# Reading a nanobody interface on a Salipiger DUF559 protein

The target is a DUF559 domain-containing protein from Salipiger, and the sequence used here may be just one domain of it. The binding site spans two helices, a strand between them and nearby loops. The binder is a nanobody with three binding loops, CDR1, CDR2 and CDR3.

Target sequence: MRQSFFQTYDARILRQVPTPAEAQLWQALRRRQLGGAKFRRQAPVGPWLLPFVCARARLAVVLYDDATVRAEAQEMHSGLRARGWRVLWLAEDAVCADPAGALTTIEEALNND

Starting nanobody: EVQLVESGGGVVQPGGSLRLSCVASRILLSLYDIAWYRQTPGNQRDWLATIRFRGKKEYADSVKGRFTVSRDNAKNTVYLQMNSLRPEDTALYYCRDEDIRYWGQGTLVTVSS

This is the structural model for those sequences.
């Protein structure tokens, strides 16, 4: 059974093995490599365990493999916004196909604060 | 680089209609709340309408009943249908992602005889 988009991010569920896109992004985000920003991976925000967050920018970077909008996606989006977070959604296959473009998108989101 | 591109502006007579489009690169608009704003010279940008990623639509009192926001997820496009246009609707129209705050470049609408 394909794992649902939001079962991966539910903080009550055991941590999942990173996807290739997550592993690839982390290599470039760790140690303040992207614009000096401090990212944490697998970070809890409310009931969710998010792949990447930058607390200073209140930016959550969330990966998806299926763009179909689901009730869990709506709940997570609303909950993160209510907690003051901006959410950047990146497709996993787009990250893998163009990691430099994905990093540029993240950096632009940091600067739009 | 993320780009939001508005189109569909032009010159129209009072009482006429136009449909504006907002298309995005590198981000999937269906995962964000997308809003339309307009700006006249010397003034701040005024909020007009929002379509939430869950589908809820909200309108400013000044355009309610005349303007309709909608989304076509297959084309990664958000629309603003403007009916019963008035000379005071003359402005530069922008779309904006309300989560990570990307702006478009604007499309000009002129309502004149």
């Amino acid at each position: 059974m394909r794992q649902s988009f939001f079962q991966t991010y539910d903080a009550r569920i055991l941590r999942q093995v990173p996807t290739p896109a997550e592993a690839q992004l982390w290599q470039a985000l760790r140690r303040r490599q992207l614009g000096g920003a401090k990212f944490r991976r697998q970070a809890p925000v409310g009931p969710w365990l998010l792949p990447f967050v930058c607390a200073r920018a209140r930016l959550a970077v969330v990966l998806y493999d299926d763009a179909t909008v689901r009730a869990e996606a709506q709940e997570m989006h609303s909950g993160l916004r209510a907690r003051g977070w901006r959410v950047l959604w990146l497709a996993e296959d787009a990250v893998c196909a163009d990691p430099a473009g994905a990093l540029t998108t993240i950096e632009e989101a940091l600067n739009n604060d | 680089e993320v780009q939001l591109v508005e189109s569909g502006g032009g010159v129209v007579q009072p009482g006429g209609s136009l449909r504006l489009s907002c298309v995005a690169s590198r981000i999937l608009l269906s995962l964000y709340d997308i809003a339309w704003y307009r700006q006249t010279p010397g003034n701040q940008r005024d909020w007009l309408a929002t379509i939430r990623f869950r589908g809820k639509k909200e309108y400013a009192d000044s355009v309610k009943g005349r303007f309709t926001v909608s989304r076509d997820n297959a084309k990664n496009t958000v629309y603003l249908q403007m009916n019963s246009l008035r000379p005071e609707d003359t402005a530069l129209y922008y779309c904006r992602d309300e989560d990570i705050r990307y702006w478009g470049q604007g499309t000009l609408v002129t309502v004149s005889s």

Residues are numbered sequentially along each chain, without an antibody numbering scheme. All structures and binding outcomes here are computed, and none has been checked by experiment. Every trial changes the binder and is compared with the best design so far.

## CDR1 and CDR3 on the target surface

Does D99N make this nanobody a better binder?

Prediction: No, a worse one. In CDR3, Asp99 rests against target Arg81 and forms a salt bridge with it. Asparagine has a similar shape but no charge, and the variant yields no reliable model of the complex. Losing the charge pair is a plausible cause, and Asp99 stays.

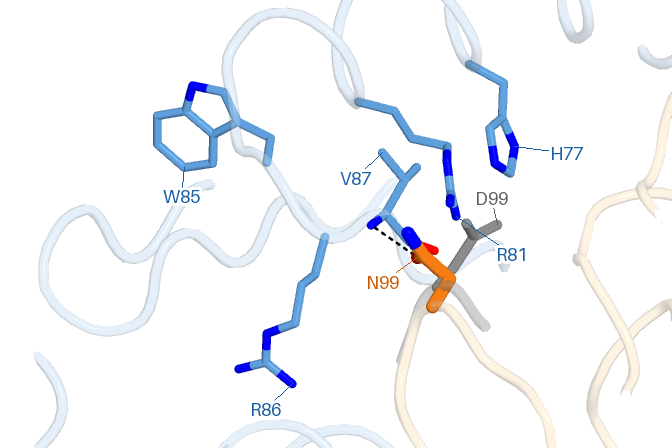
D99N near target His77, Arg81 and Arg86, with the old side chain gray, the new one orange and target residues blue. Dashes in these pictures mark polar contacts in a single prediction; the text counts only contacts that most of the models share.

Suppose L31W is introduced. What happens to binding?

Prediction: It likely improves greatly. Leu31 in CDR1 leans on target Trp89. Tryptophan keeps that contact and also reaches Tyr64, Val69 and Ala73, while its backbone hydrogen-bonds to His77. The broad ring appears to cover this largely nonpolar patch more fully. L31W is carried forward.

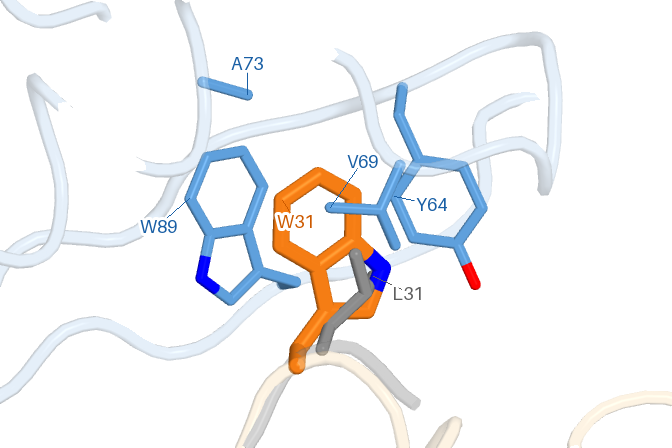
L31W among target Tyr64, Val69, Ala73 and Trp89.

Is the I100R variant an improvement over the best design so far?

Prediction: No, it's a large step backward. Ile100 in CDR3 sits against target Leu88 and Ala109, with a backbone hydrogen bond to Asn112. With arginine, the binder cannot be placed with confidence. A long, charged side chain probably suits this hydrophobic spot poorly, so Ile100 remains.

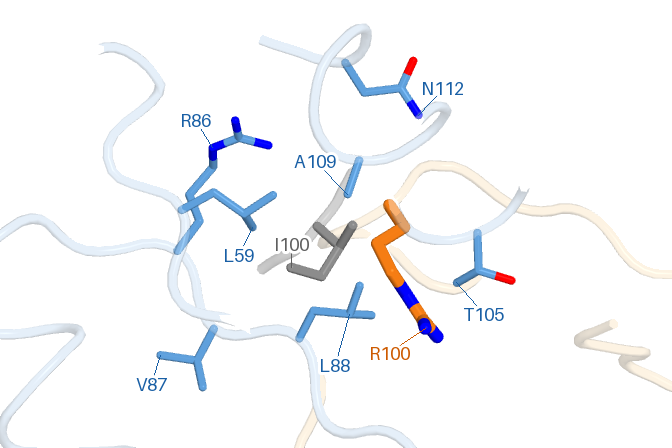
I100R beside target Leu88, Ala109 and Asn112.

## The target helix from Gln74 to Arg81

Does the D33E/R54F variant show enhanced affinity?

Prediction: Yes, modelled affinity is enhanced. In CDR1, Glu33 preserves the salt bridge that Asp33 makes with target Arg81. In CDR2, Arg54 lies on target Gln74 and pairs with Glu75; phenylalanine gives up the charge pair but lies against both and adds a backbone hydrogen bond to Gln74.

Binder Tyr32 and Asp99 also gain contact with target His77, and Asp99 bonds to the backbone of target Val87. Neither change can take the credit alone, and both are kept.

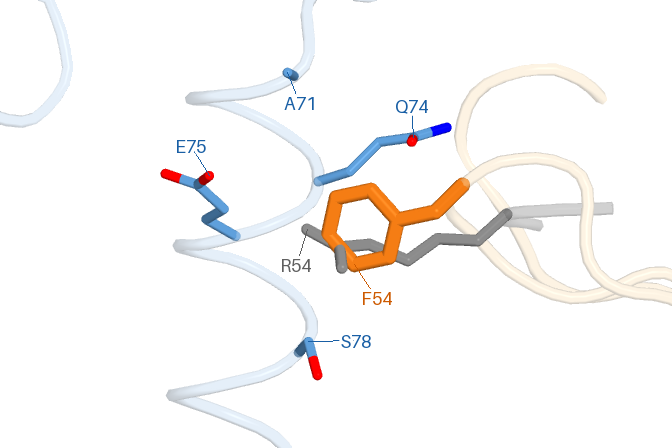
R54F next to target Gln74, Glu75 and Ser78.

Does Y32W/F53A hurt binding?

Prediction: Yes, it hurts badly. Tyr32 in CDR1 touches target His77 and Trp89 and hydrogen-bonds to the Trp89 backbone. Phe53 in CDR2 covers target Gln74, His77 and Ser78. The variant has no dependable binding position. Tryptophan may crowd one spot while alanine leaves the other bare, but the effects cannot be separated. Neither change is kept.

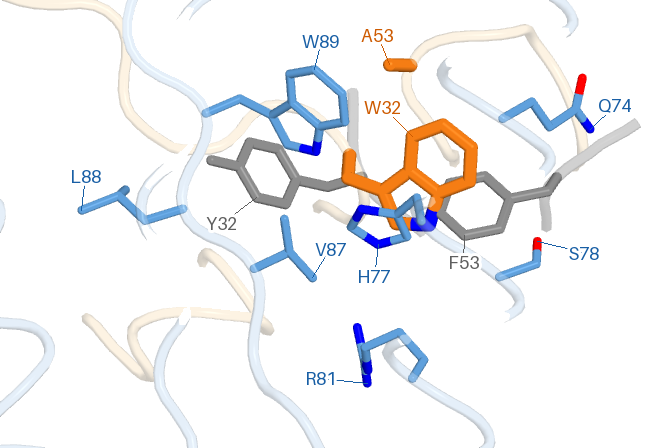
Y32W/F53A around target Gln74, His77, Ser78 and Trp89.

## The patch around target Leu88 and Thr105

Hypothetically, would Y102W make the binder worse or better?

Prediction: Better. Tyr102 in CDR3 hydrogen-bonds to the backbone of target Thr105. Tryptophan instead presses against both Thr105 and Leu88. The added nonpolar contact seems to outweigh losing that bond and another between the binder's Ile100 backbone and target Asn112. Y102W joins the best design so far.

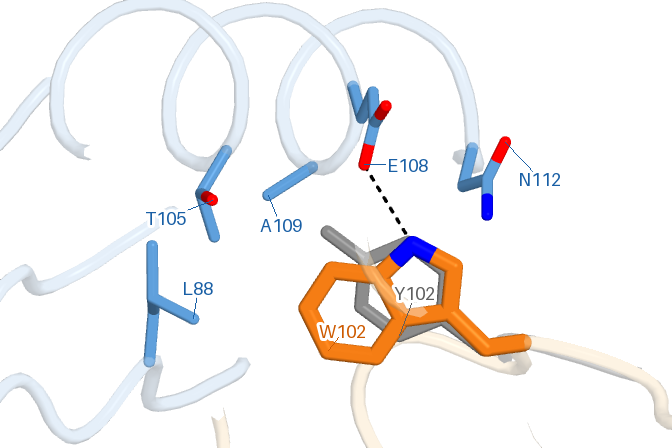
Y102W by target Leu88, Thr105 and Glu108.

Does F54Q/W102Y make this a better binder?

Prediction: No, a far worse one. Gln54 touches and hydrogen-bonds to target Gln74 but lacks phenylalanine's contact with Glu75. Tyr102 leaves target Leu88 and Thr105 and only grazes Asn112. Undoing the previous gain probably contributes, though the share due to F54Q is unknown. Both changes are dropped.

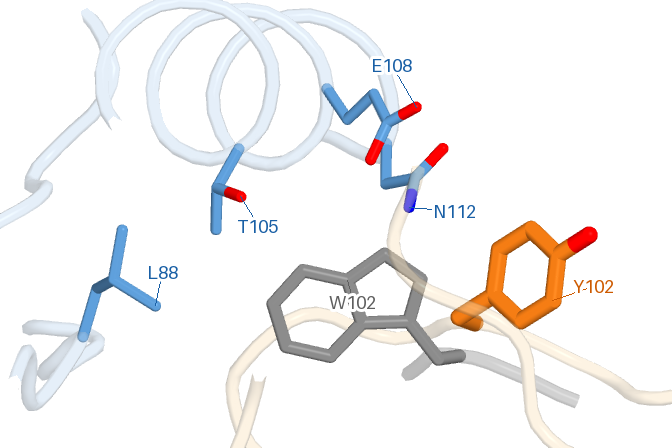
W102Y near target Leu88, Thr105 and Asn112.

## CDR1 beside target Val69

Suppose S30G is introduced. What happens to binding?

Prediction: Probably little change at all. Ser30 only brushes target Ala67 and Val69, and glycine makes similarly faint contact with Val69 and Gln74. The serine side chain appears to contribute little, and the design stays as it is.

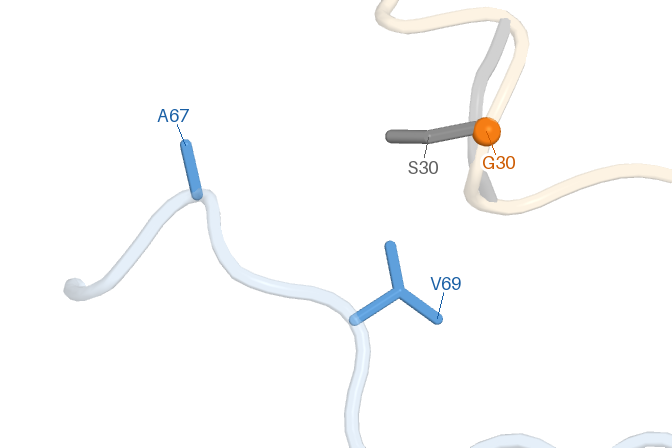
S30G beside target Ala67 and Val69.

Is the W31L variant an improvement over the best design so far?

Prediction: No, it's a step backward. Leucine retains tryptophan's contacts with target Tyr64, Val69 and Trp89 and the backbone bond to His77, but presumably covers less surface. Farther away, binder Val2 loses its backbone bond to target Glu108. The result agrees with the earlier gain from L31W, and Trp31 stays.

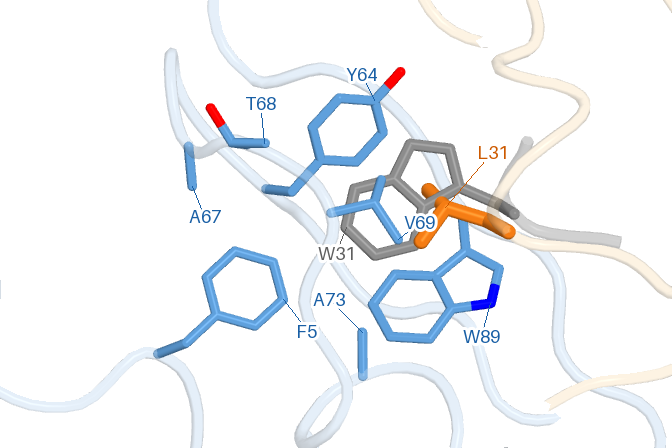
W31L among target Tyr64, Val69 and Trp89.

## Charged and polar residues of the site

Does the E33M/R101I variant show enhanced affinity?

Prediction: No, modelled affinity is diminished. Met33 touches target Arg81 but cannot form glutamate's salt bridge. In CDR3, Arg101 hardly reaches target Asn112, whereas isoleucine bonds to it through the backbone and contacts Asp113. The lost charge pair may outweigh these additions, although neither change is tested alone. Both are set aside.

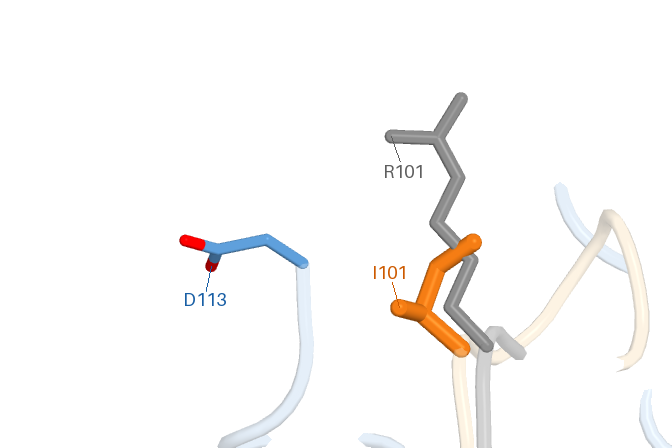
R101I next to target Asp113.

Does F54K hurt binding?

Prediction: Yes, it hurts. Lysine forms a salt bridge with target Glu75, but loses phenylalanine's close fit against Gln74 and Glu75 and its backbone bond to Gln74. Binder Tyr32 also loses contact with target His77. Covering this stretch of helix seems to be worth more than pairing with its charge, so Phe54 remains.

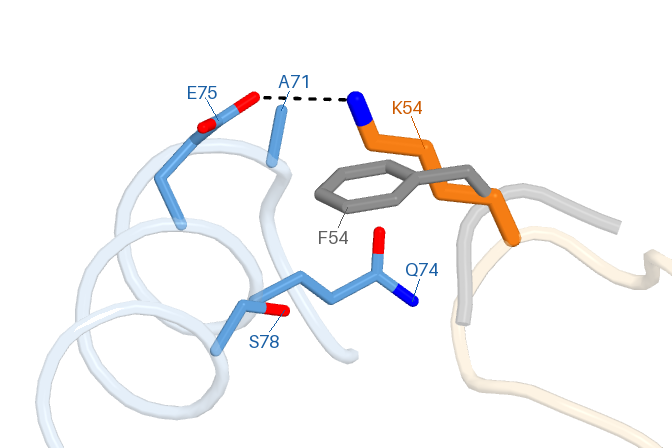
F54K by target Gln74, Glu75 and Ser78.

Hypothetically, would F53Y make the binder worse or better?

Prediction: Worse. Tyrosine keeps phenylalanine's contacts with target Gln74, His77 and Ser78, and even adds a hydrogen bond to His77. The contacts do not explain the decline, and Phe53 is retained.

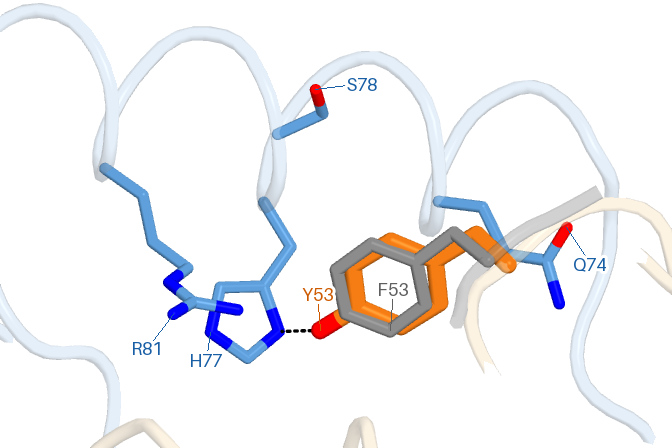
F53Y against target Gln74, His77 and Ser78.

## The target strand through Trp89 and its neighbors

Does L28R/D99M make this a better binder?

Prediction: No, a much worse one. Leu28 in CDR1 rests on target Tyr64 and Ala67, while arginine scarcely meets Tyr64. Met99 lies against target His77, Arg81, Arg86 and Val87, but loses aspartate's salt bridge to Arg81 and its hydrogen bonds to His77 and the Val87 backbone. Either change could be costly, and neither is kept.

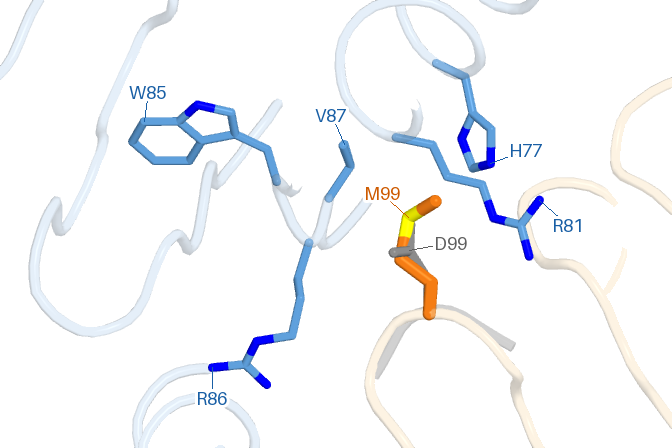
D99M among target His77, Arg81, Arg86 and Val87.

Suppose Y32N is introduced. What happens to binding?

Prediction: It probably weakens sharply. Tyr32 spans target His77 and Trp89 and bonds to the Trp89 backbone, whereas the asparagine variant gives no trustworthy model of the complex. The short amide likely cannot supply tyrosine's reach or aromatic surface. Tyr32 stays.

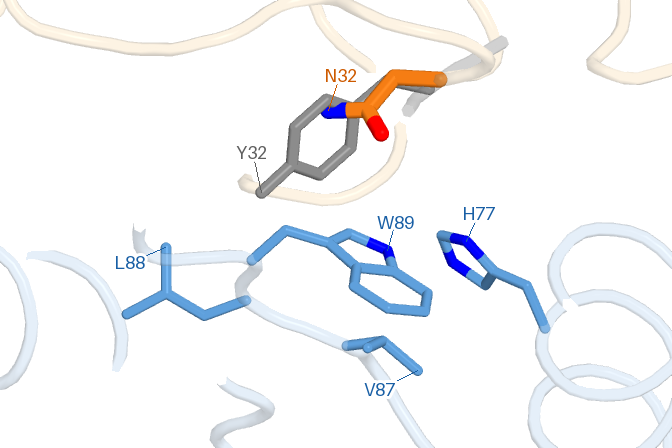
Y32N, laid onto the earlier design's pose, near target His77, Leu88 and Trp89.

Is the I100T variant an improvement over the best design so far?

Prediction: No, it's a step backward. Threonine keeps isoleucine's contact with target Leu88 and gains a backbone bond to Asn112, but no longer reaches Ala109. Together with I100R, this suggests that the spot prefers a fully nonpolar side chain. Ile100 is kept.

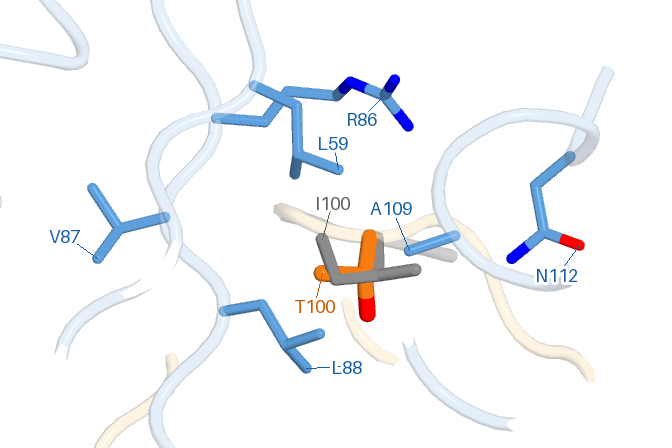
I100T beside target Leu88, Ala109 and Asn112.

Does the D99E variant show enhanced affinity?

Prediction: No, modelled affinity is greatly diminished. Glutamate keeps the hydrogen bonds to target His77 and the Val87 backbone, but touches Arg81 without forming aspartate's salt bridge. Binder Phe54 also loses its bond to target Gln74 and its contact with Glu75. The extra carbon may misplace the charge and shift the binder, so Asp99 remains.

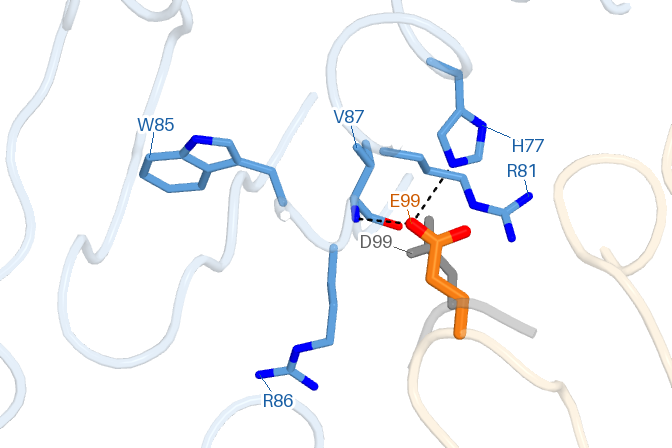
D99E among target His77, Arg81, Arg86 and Val87.

Does W31L/F54K hurt binding?

Prediction: Yes, it hurts. Leu31 still meets target Tyr64 and Trp89 but trades Val69 for Arg70. Lys54 again swaps phenylalanine's fit on the helix for a salt bridge to target Glu75. Each change is unfavorable alone, and new bonds from binder Ser30 to target Arg70 and Gln74 do not rescue the pair. Neither is adopted.

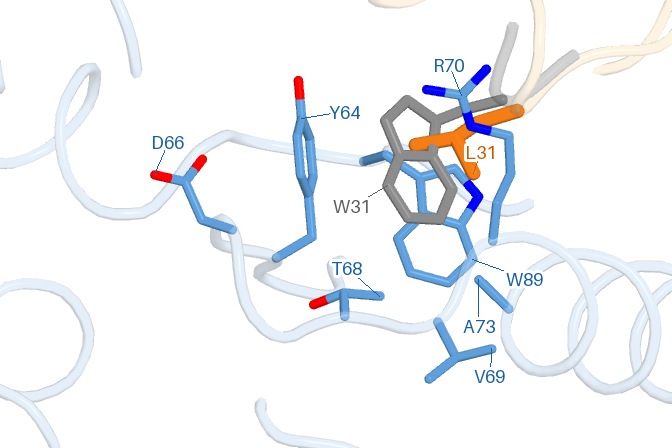
W31L near target Tyr64, Arg70 and Trp89.

Hypothetically, would E33D/W102Y make the binder worse or better?

Prediction: Far worse. Asp33 maintains the salt bridge to target Arg81. Tyr102 abandons target Leu88 and Thr105 for Glu108 and Asn112, hydrogen-bonding to Glu108. Binder Trp31 also loses its contact with target Val69 and its bond to His77. Removing Trp102 probably matters, but the role of E33D is not isolated. Both changes are discarded.

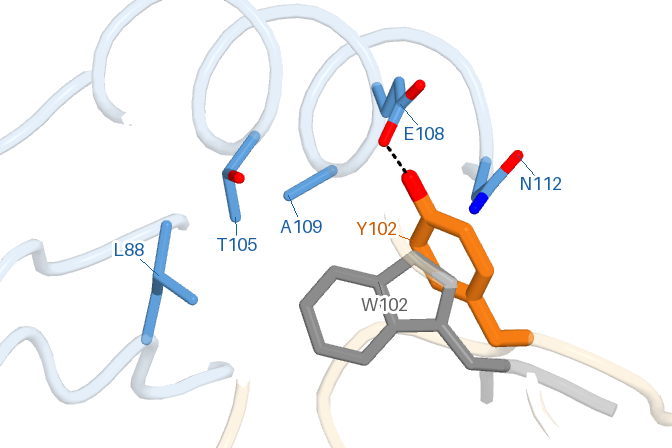
W102Y by target Leu88, Thr105, Glu108 and Asn112.

## The whole interface

The best design overall carries L31W/D33E/R54F/Y102W. It is predicted to bind far better than the starting nanobody, and its interface is modelled with confidence.

Final nanobody: EVQLVESGGGVVQPGGSLRLSCVASRILLSWYEIAWYRQTPGNQRDWLATIRFFGKKEYADSVKGRFTVSRDNAKNTVYLQMNSLRPEDTALYYCRDEDIRWWGQGTLVTVSS

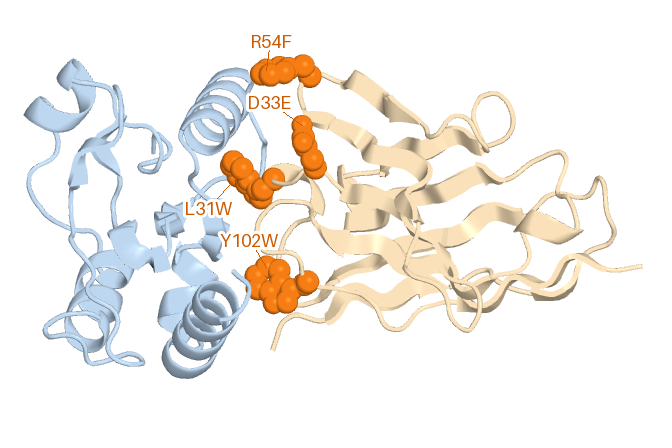
The final complex, with the target pale blue, the binder pale orange and the side chains that differ from the start as orange spheres.

The predictions favor broad aromatic and nonpolar contact on the target's hydrophobic patches. Binder Trp31 covers target Tyr64, Val69 and Trp89, while Tyr32 links His77 to Trp89. Binder Ile100 and Trp102 share target Leu88, reaching Ala109 and Thr105 respectively. Along the target helix from Gln74 to Ser78, phenylalanine is favored at binder positions 53 and 54.

Target Arg81 appears to want acidic partners. At binder position 99, aspartate outperforms both its neutral counterpart and the longer glutamate. At position 33, either acid forms the salt bridge, and the evidence for glutamate comes only from paired changes.

The predictions argue against shrinking the rings at binder positions 31, 32 and 102, putting a polar or charged side chain at 100, or replacing Asp99. They also discourage Tyr53 and Lys54, each of which adds a hydrogen bond or salt bridge yet weakens modelled binding.